The target is a 3-hydroxyacyl-ACP dehydratase from an unclassified member of the Bacteroidota, possibly one domain of the full protein, and the binder is a nanobody.

Target sequence: MLINDLYKYNIISKTDSEIRASIILNKDNLIYKGHFPNIPITPGVCQILIIKEILKKELKINLMIELLSEVKFLAMHNPLEKAQIESIINYKYTDTGRISVTGLLYSDEIKYLKFKGEFK

Starting nanobody sequence: QVQLVETGGGLVQPGGSLRLSCAASGFIFGLYNFGWARQVPGKGLEWVSYIWPNGNAYYQDSVKGRFTISRDNAKSTVYLQMNSLKPEDTAVYYCATPSIDLDTGPPGISWGQGTQVTVSS

Predicted starting complex, target first:
């Protein structure tokens, strides 16, 4: 789990179909020494996992990635430049009992990640 | 388990070229950032280049214009084309990627075993 290791989060708002969260990255996390030496960059897979973990915890369910579609890595995130970022997570249950998710990570006008996926 | 295997190092004269390969296995290759770092004798690790999943590439200033990082998702392989090599490029070159299982894994970095590049007359 990355919660309380790589990041902490607070809920800005939560509805039956949308979660907005504030995320603070731990710039001193050991992952940044290897990714990459002298230039810390939040790994793209960590960004996807942050959204999954927030959704899992807020819905109080187990989630597994079934399908990731439309994954777009837009800008690099450097926690030394911007430690606090935000997420918008849109979700709904499908006819098959899966959860359709659209996730966004951003700060001000900079977007880092957009993806669409299904979780079960 | 994430595994990275570097190949393509060797001895080359100044001005020469080498192409390093990093074969990756054990994960969904297309979602991962990859980087090359090098260990210069008597110094610490320094980054050389990294490549984002969308193909965007970044380089340290000393190699910019001479080195090109690329990826082949079909072969699960990252490359570093090194042209106009200089004696100061002599180092062990390592490939690196986050070692994260999207469903269960703790965060970490996977490194290959390294491949020696020696630039000497």
């Amino acid at each position: 789990m990355l919660i309380n290791d790589l990041y902490k989060y607070n809920i800005i708002s939560k509805t039956d179909s949308e979660i907005r969260a504030s995320i603070i990255l731990n710039k001193d996390n050991l992952i940044y020494k290897g990714h990459f030496p002298n230039i810390p960059i939040t790994p793209g897979v960590c960004q996807i996992l942050i959204i999954k973990e927030i959704l899992k915890k807020e819905l109080k369910i187990n989630l597994m990635i079934e399908l990731l579609s439309e994954v777009k890595f837009l800008a690099m995130h450097n926690p030394l430049e911007k430690a606090q970022i935000e997420s918008i997570i849109n979700y709904k249950y499908t006819d098959t009992g899966r959860i359709s998710v659209t996730g966004l990570l951003y700060s001000d006008e900079i977007k880092y990640l957009k993806f669409k996926g299904e979780f079960k | 388990q994430v595994q990275l295997v570097e190949t393509g190092g060797g001895l080359v004269q100044p001005g020469g070229s080498l192409r390093l390969s990093c074969a990756a296995s054990g994960f969904i290759f297309g979602l991962y950032n990859f980087g090359w770092a090098r260990q210069v004798p008597g110094k610490g690790l320094e980054w050389v280049s990294y490549i984002w999943p969308n193909g965007n590439a970044y380089y340290q200033d000393s190699v910019k214009g001479r080195f090109t990082i690329s990826r082949d998702n079909a072969k699960s392989t990252v490359y570093l084309q090194m042209n106009s090599l200089k004696p100061e490029d002599t180092a062990v070159y390592y490939c690196a990627t986050p070692s994260i299982d999207l469903d269960t894994g703790p965060p970490g970095i996977s490194w290959g075993q390294g491949t020696q590049v020696t630039v000497s007359s």

Nothing here was tested at the bench: the structures are computed, and every effect on binding is a model's prediction.

## Trial 1

Problem: True or false: the W52→I, D103→Q, G108→V variant is predicted to bind the target less tightly than the working design, here the starting nanobody? W52 is in CDR2; D103 and G108 are in CDR3.

Solution: True; the prediction is less tight binding, and the starting nanobody remains the working design. There, W52 packs against the target's I41, F73 and M76. D103 forms a salt bridge with the target's K52 and hydrogen-bonds to the backbone of I65, while G108 only grazes I31. The model cannot place the variant reliably, so its new contacts are unknown. One likely factor is charge: glutamine is neutral and cannot replace the salt bridge. The trial does not separate the three replacements.

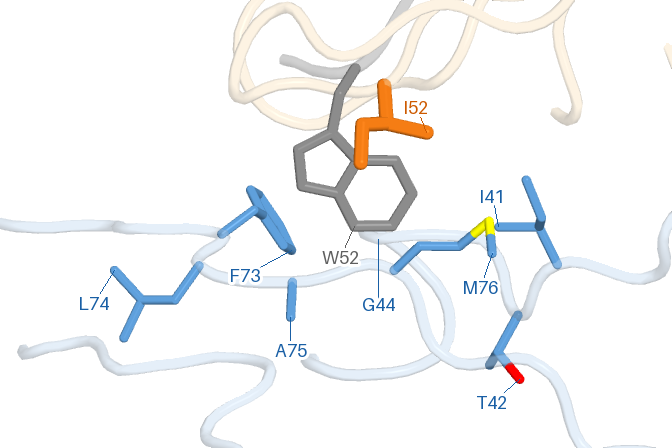
The W52→I replacement, with the old side chain gray, the new one orange and the target's residues blue, among them I41, F73 and M76. The close-ups each come from a single predicted structure, whose polar contacts are dashed; some don't hold up in repeat predictions, and the text doesn't count them.

## Trial 2

Problem: What is the expected binding outcome of L31→G in CDR1 together with Y50→S, P53→N and Y58→F in CDR2?

Solution: Probably much diminished binding, so the working design is unchanged. In it, L31 packs against the target's L68 and V71, Y50 against F36, I39, I41 and M76, P53 against F73, and Y58 against M76. No dependable pose is available for the variant. Glycine has no side chain and serine has a small polar one, so lost nonpolar contact at 31 and 50 may explain much of the predicted drop. The shares of P53→N and Y58→F remain unknown.

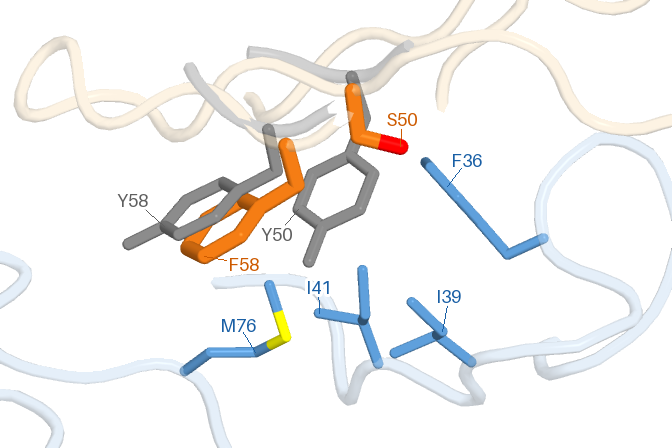
The Y50→S and Y58→F replacements beside the target's F36, I39, I41 and M76.

## Trial 3

Problem: Estimate whether W52→Y and P53→V in CDR2, with I100→V in CDR3, improve, impair or maintain binding.

Solution: They likely impair it, by the model's estimate, and the working design stands. Its W52 lies on the target's I41, F73 and M76, P53 on F73, and I100 on V45 and C46. The variant's pose is too uncertain to show what the new residues touch. All three replacements keep some nonpolar character, so the old contacts alone do not explain the result. Valine is smaller than isoleucine, and tyrosine smaller than tryptophan, but a loss of contact can only be suspected.

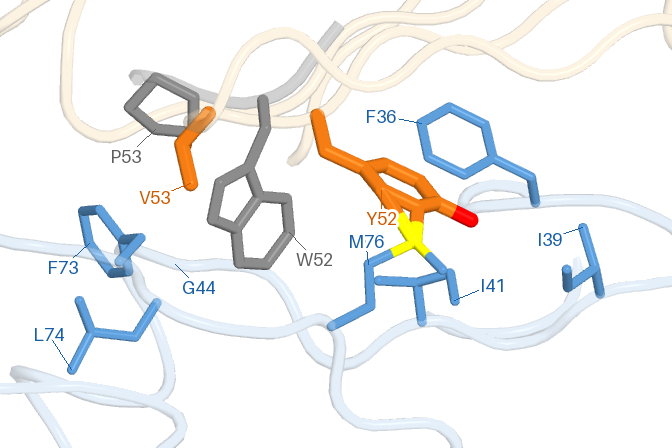
The W52→Y and P53→V replacements, with target residues including F36, I41, F73 and M76.

## Trial 4

Problem: Which direction does predicted binding move with Y32→F and G35→P in CDR1 and A96→V at the start of CDR3?

Solution: Downward, so the starting nanobody is still the working design. Its Y32 packs against the target's V45; G35 has only slight contact with F36, and A96 only slight contact with G34 and F36. The variant has no reliable modelled pose. Phenylalanine keeps the aromatic ring and loses only the hydroxyl, so the V45 contact does not readily account for the decline. Proline is much more rigid than glycine, which could disturb CDR1, but the trial does not isolate that effect.

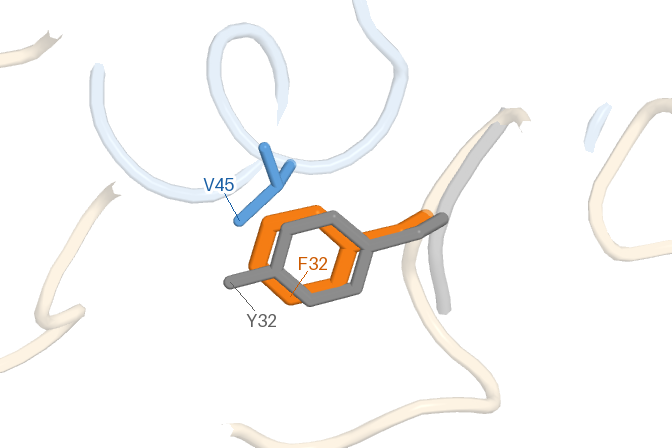
The Y32→F replacement beside the target's V45.

## Trial 5

Problem: True or false: the G30→V, N33→D, P98→L variant is predicted to bind the target less tightly than the working design? Positions 30 and 33 are in CDR1, and 98 is in CDR3.

Solution: False; it is predicted to bind more tightly, and it becomes the working design. G30 had no steady contact, whereas V30 grazes the target's F73. Both N33 and D33 hydrogen-bond to the backbone of G44, but the packing at 33 moves from H35 to P43. L98 keeps P98's contacts with H35 and P43 but not the one with V45. Nearby, L31 gains a backbone-to-backbone hydrogen bond with V45 and packs against F73. The added nonpolar surface of V30 and L98 may help, though no single replacement can be credited.

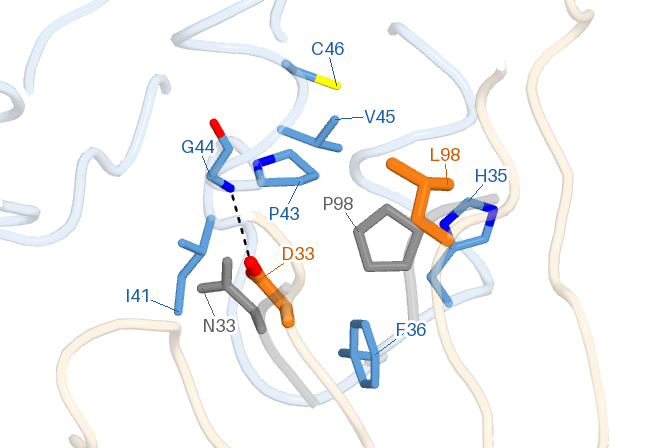
The N33→D and P98→L replacements, with target residues including H35, P43, G44 and V45.

## Trial 6

Problem: What is the expected binding outcome of F34→V in CDR1, W52→Y in CDR2 and I100→V in CDR3?

Solution: Probably diminished binding, so these replacements are not carried forward. Y52 keeps W52's packing on the target's I41, F73 and M76, loses A75, and gains side-chain hydrogen bonds to Q47 and to the backbone of T42. V100 packs against V45 and L49, where I100 had touched L2 and L49. V34 merely grazes F36; F34 had no steady contact. The contacts do not explain the prediction, since position 52 looks well satisfied. The smaller side chain at 34 might weaken the nanobody's own packing, but that is only a possibility.

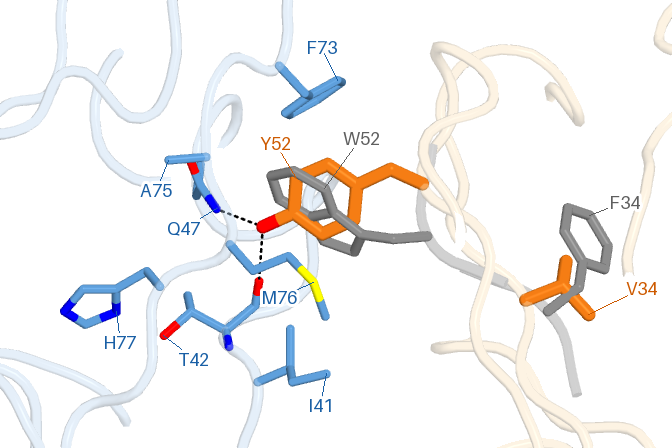
The W52→Y and F34→V replacements, with target residues including I41, Q47, F73 and M76.

## Trial 7

Problem: Estimate whether Y32→D in CDR1, N54→D in CDR2 and D101→S in CDR3 improve, impair or maintain binding.

Solution: They likely impair it severely, according to the model, and the working design does not change. It has Y32 against the target's V45, N54 against F73, and D101 only brushing L49. The variant's contacts cannot be read because its pose is not dependable. A plausible reason is that the new aspartates at 32 and 54 place negative charge where the working design meets nonpolar side chains. The effect of D101→S cannot be separated from theirs.

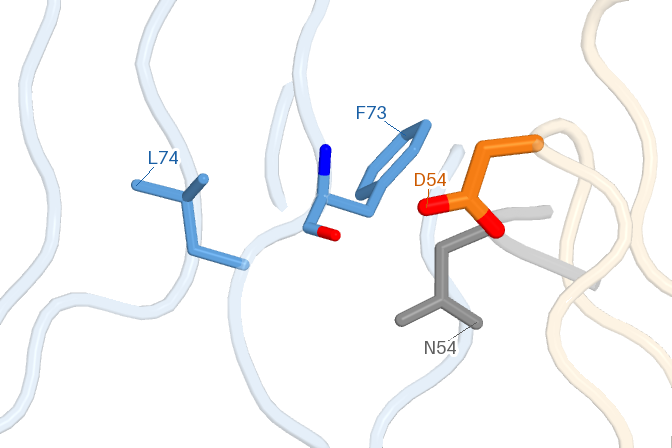
The N54→D replacement beside the target's F73 and L74.

## Trial 8

Problem: Which direction does predicted binding move with V30→G and D33→G in CDR1, and D103→S and G108→K in CDR3?

Solution: Downward, so V30, D33, D103 and G108 all stay in the working design. G33 loses D33's packing on the target's P43 and its hydrogen bond to the backbone of G44. S103 only grazes K52, where D103 had formed a salt bridge. G30 still brushes F73 as V30 did, and neither G108 nor K108 has steady contact. Loss of the negative charge opposite K52 is a reasonable partial explanation, alongside the bond lost at 33.

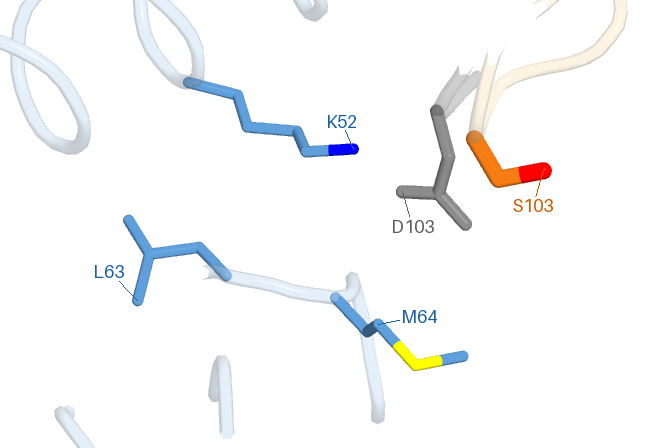
The D103→S replacement, with the target's K52, L63 and M64.

## Trial 9

Problem: True or false: the variant with Y32→I in CDR1 and Y50→E and Y58→R in CDR2 is predicted to bind the target less tightly than the working design?

Solution: True; it is predicted to bind far less tightly, and the working design is kept. In that design Y32 packs against the target's V45, Y50 against F36, and Y58 against I39, I41 and M76. The variant has no pose firm enough to interpret. Glutamate and arginine would bring charge to a largely nonpolar patch, which probably suits it poorly. Whether isoleucine at 32 also does harm is not shown.

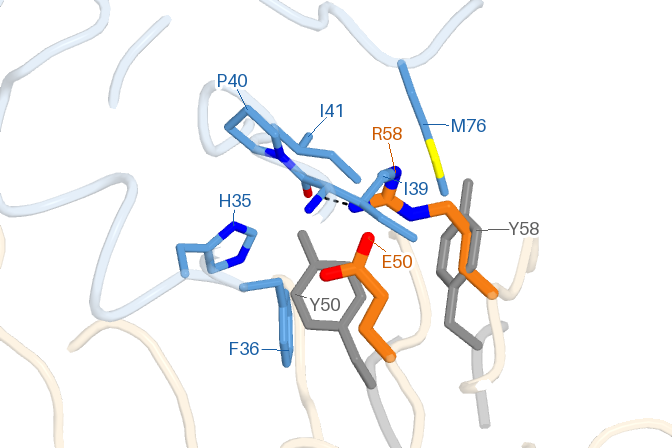
The Y58→R and Y50→E replacements, with target residues including F36, I39, I41 and M76.

## Trial 10

Problem: What is the expected binding outcome of W52→Y in CDR2 with D101→S and G108→T in CDR3?

Solution: Probably much improved binding, and this variant becomes the working design. Y52 retains packing on the target's I41, F73 and M76, gives up A75, and gains a side-chain hydrogen bond to Q47. S101 grazes L49 just as D101 did, and T108, like G108, has no steady contact. Elsewhere, I28 now packs against L68, while W47 loses H35. Tyrosine's mix of aromatic surface and polar hydroxyl may suit this spot, but W52→Y accompanied predicted losses in trials 3 and 6, so its partners matter and the gain belongs to the combination.

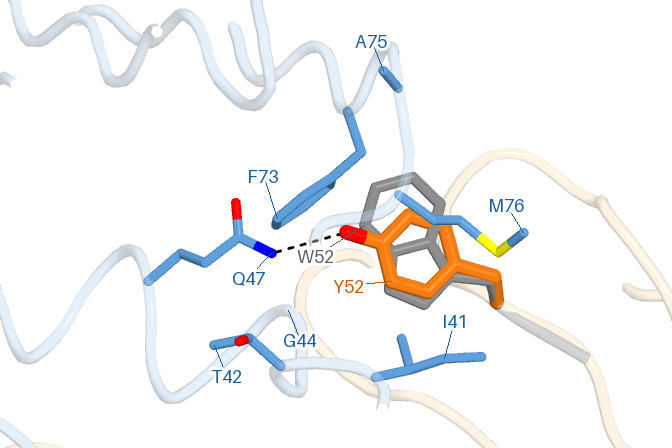
The W52→Y replacement, with target residues including I41, Q47, F73 and M76.

## Trial 11

Problem: Estimate whether I28→V and Y32→D in CDR1, with I100→P in CDR3, improve, impair or maintain binding.

Solution: They likely impair it badly, so none is carried forward. The modelled binder shifts on the target. V28 loses I28's contact with L68, D32 loses Y32's contact with V45, and P100 keeps V45 but loses L49. L31 also gives up its backbone-to-backbone hydrogen bond with V45 and its packing on I48. A charged aspartate in place of tyrosine near nonpolar V45 is one likely contributor, though the shift blurs the individual effects.

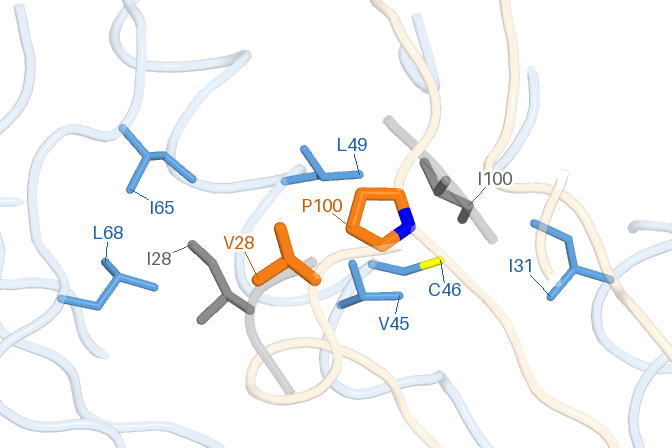
The I100→P and I28→V replacements, with target residues including V45, L49 and L68.

## Trial 12

Problem: Which direction does predicted binding move with L31→F in CDR1, N54→T and Y58→E in CDR2, and I100→A in CDR3?

Solution: Sharply downward, and the working design remains in place. F31 keeps most of L31's contacts, including the backbone bond with the target's V45, but exchanges F73 for I65. T54 still packs on F73 but loses the hydrogen bond to the backbone of L74. E58 retains only P37, losing I39, I41 and M76, and A100 loses L49. The clearest mismatch is probably E58, a charged side chain replacing an aromatic one on nonpolar ground, though its share is not isolated.

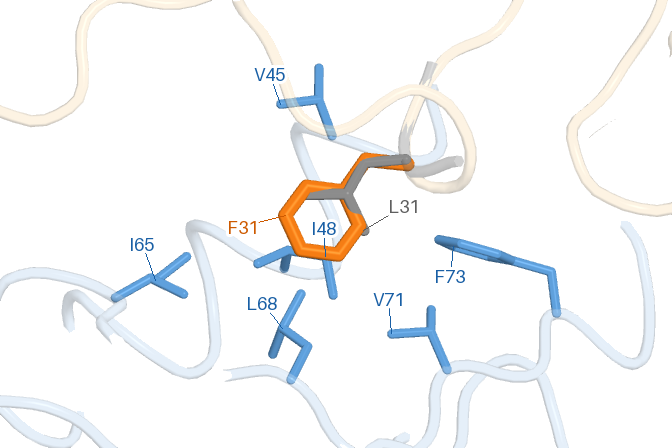
The L31→F replacement, with target residues including V45, I48, L68 and F73.

## Trial 13

Problem: True or false: the variant with Y32→F in CDR1 and Y50→H and Y52→E in CDR2 is predicted to bind the target less tightly than the working design?

Solution: True; the predicted loss is large, and the tyrosines stay. In the working design Y32 packs against the target's V45, and Y50 against F36, P37 and I41. Y52 covers I41, F73 and M76 and hydrogen-bonds to Q47. The variant cannot be placed with confidence. Glutamate at 52 would set a charge among nonpolar side chains and lose the aromatic ring, a plausible cause of part of the drop.

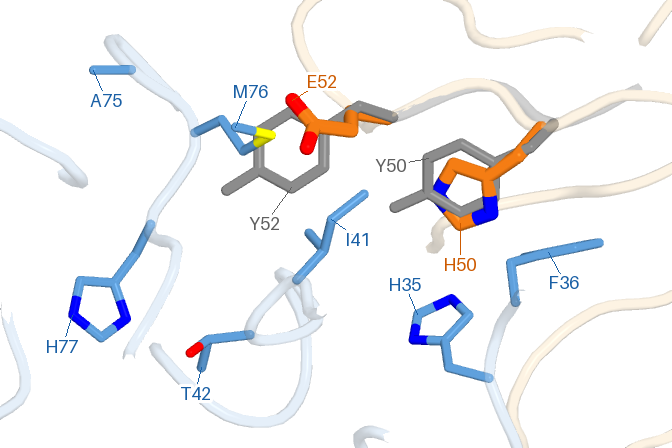
The Y52→E and Y50→H replacements, with target residues including F36, I41 and M76.

## Trial 14

Problem: What is the expected binding outcome of Y50→I, Y58→V and Y59→N, all in or beside CDR2?

Solution: Probably greatly diminished binding, so the working design is retained. I50 still packs on the target's F36 but loses P37 and I41. V58 only grazes I39, whereas Y58 had packed against P37, I39, I41 and M76. Y59's slight contact with F36 disappears with N59. The new residues at 50 and 58 are nonpolar but smaller and not aromatic, suggesting that this patch needs the reach of a large ring as well as greasiness.

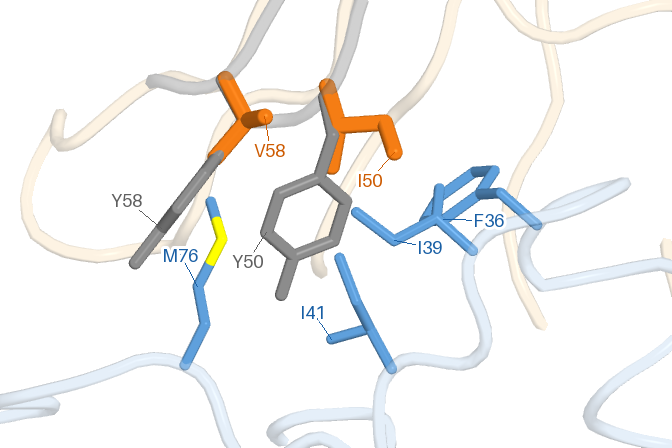
The Y58→V and Y50→I replacements, with the old binder laid onto the new pose and the target's F36, I39, I41 and M76.

## Trial 15

Problem: Estimate whether P53→T in CDR2, with I100→V and I109→E in CDR3, improve, impair or maintain binding.

Solution: They likely impair it, with a large predicted loss, and the working design is unchanged. T53 keeps P53's packing on the target's F73, and V100 keeps I100's packing on V45 and L49. I109 had no steady contact, while E109 grazes H35. Other contacts fade: I28 with L68, D33 with P43, and the hydrogen bond from Y52 to Q47. The new charge at 109 is a possible cause, since the other replaced residues hold their contacts, but this is not proof.

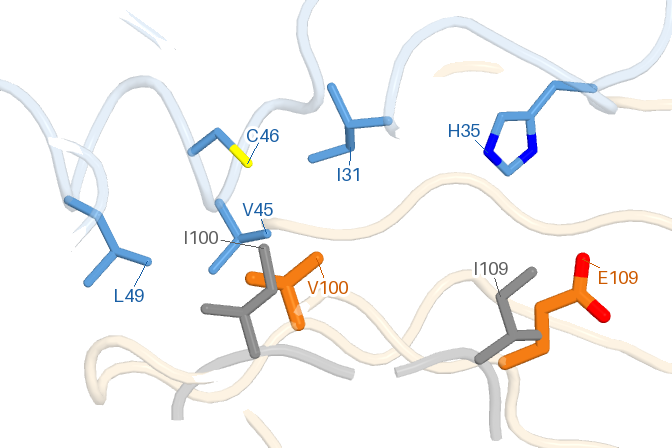
The I100→V and I109→E replacements, with target residues including H35, V45 and L49.

## Trial 16

Problem: Which direction does predicted binding move with P53→T in CDR2 and S99→Y, I100→V and P106→E in CDR3?

Solution: Upward, and this variant becomes the working design. T53 still packs on the target's F73, and V100 holds V45 while trading L49 for C46. Y99 and E106 have no steady contact, like the residues they replace. V30 gains V71, N54 gains M76, and Y52 gains a hydrogen bond to the backbone of F36. In exchange, I28 loses L68, and D33 loses both P43 and its bond to G44. The contacts do not single out a cause. T53 and V100 also appeared in trial 15, so they can be tolerated in the right company.

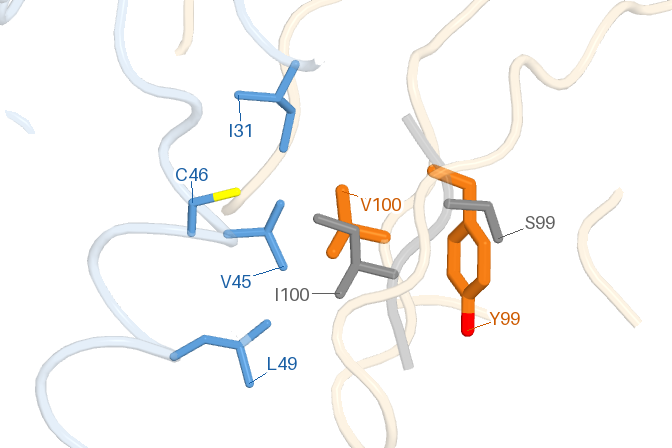
The I100→V and S99→Y replacements, with the target's I31, V45, C46 and L49.

## Trial 17

Problem: True or false: the variant with Y32→R in CDR1 and V100→I and D103→H in CDR3 is predicted to bind the target less tightly than the working design?

Solution: True; it is predicted to bind far less tightly, and the working design is kept. R32 still packs against the target's V45, and I100 matches V100's contacts with V45 and C46. H103 grazes M1 instead of K52, Y58 loses F36, and L102 loses V45. Removing the negative charge near K52 while adding a positive one at 32 may contribute, but the replacements were not tested apart.

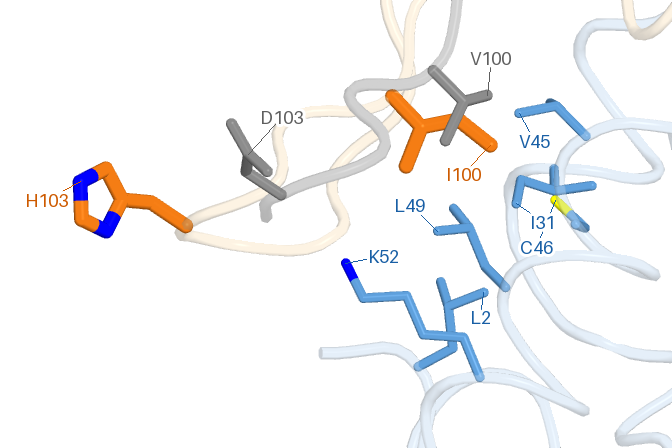
The V100→I and D103→H replacements, with target residues including M1's neighbor L2, V45, C46 and K52.

## The design that leads

The best design overall is the variant from trial 16, predicted to bind far better than the starting nanobody.

Final nanobody sequence: QVQLVETGGGLVQPGGSLRLSCAASGFIFVLYDFGWARQVPGKGLEWVSYIYTNGNAYYQDSVKGRFTISRDNAKSTVYLQMNSLKPEDTAVYYCATLYVSLDTGEPTISWGQGTQVTVSS

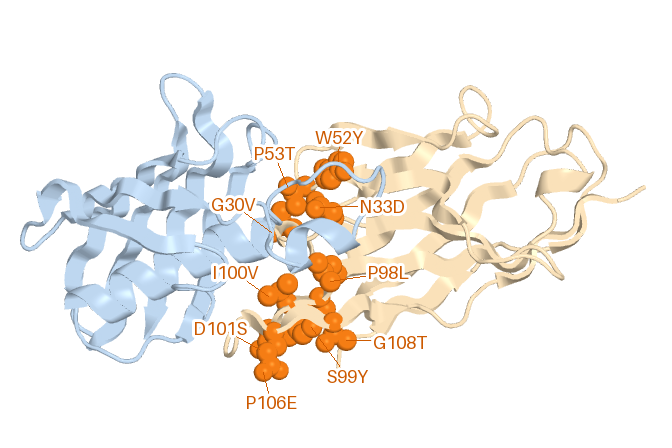
The whole final complex, with the target pale blue, the binder pale orange and the side chains that differ from the start shown as orange spheres.

## What this target asks of a binder

Problem: Which positions carry the interface, what should they hold, and what should be avoided?

Solution: The predictions favor a broad nonpolar surface with a few polar contacts. In CDR2, Y50 and Y58 cover the target's F36, P37 and M76. Every variant that changed either tyrosine fared far worse, whether the newcomer was small, charged or aliphatic, though always alongside other replacements. Tyrosine at 52 suits the final design, where it packs on I41 and M76 and bonds to the backbone of F36, but its benefit depends on its partners. N54 is best kept, and threonine at 53 is acceptable in the final setting.

In CDR1, L31 is central: it packs on V45, I48, L68 and F73 and shares a backbone bond with V45. Glycine and phenylalanine there both accompanied large predicted losses. Y32 sits on V45, and no replacement tried there was carried forward, even the close match phenylalanine.

In CDR3, a modest nonpolar residue at 100 meets V45 and C46; valine and isoleucine each appear in successful designs, while alanine and proline came with large losses. L102 packs on V45, L49 and I65, and its backbone bonds to K52. Aspartate at 103 is the safer choice near positively charged K52, since neutral or histidine replacements all accompanied losses, although its contact there is faint by the end.

Above all, the predictions advise against putting charge into the patch covered by positions 50, 52 and 58, or trimming its large aromatic side chains. Because replacements came in groups, these remain leanings to test one at a time.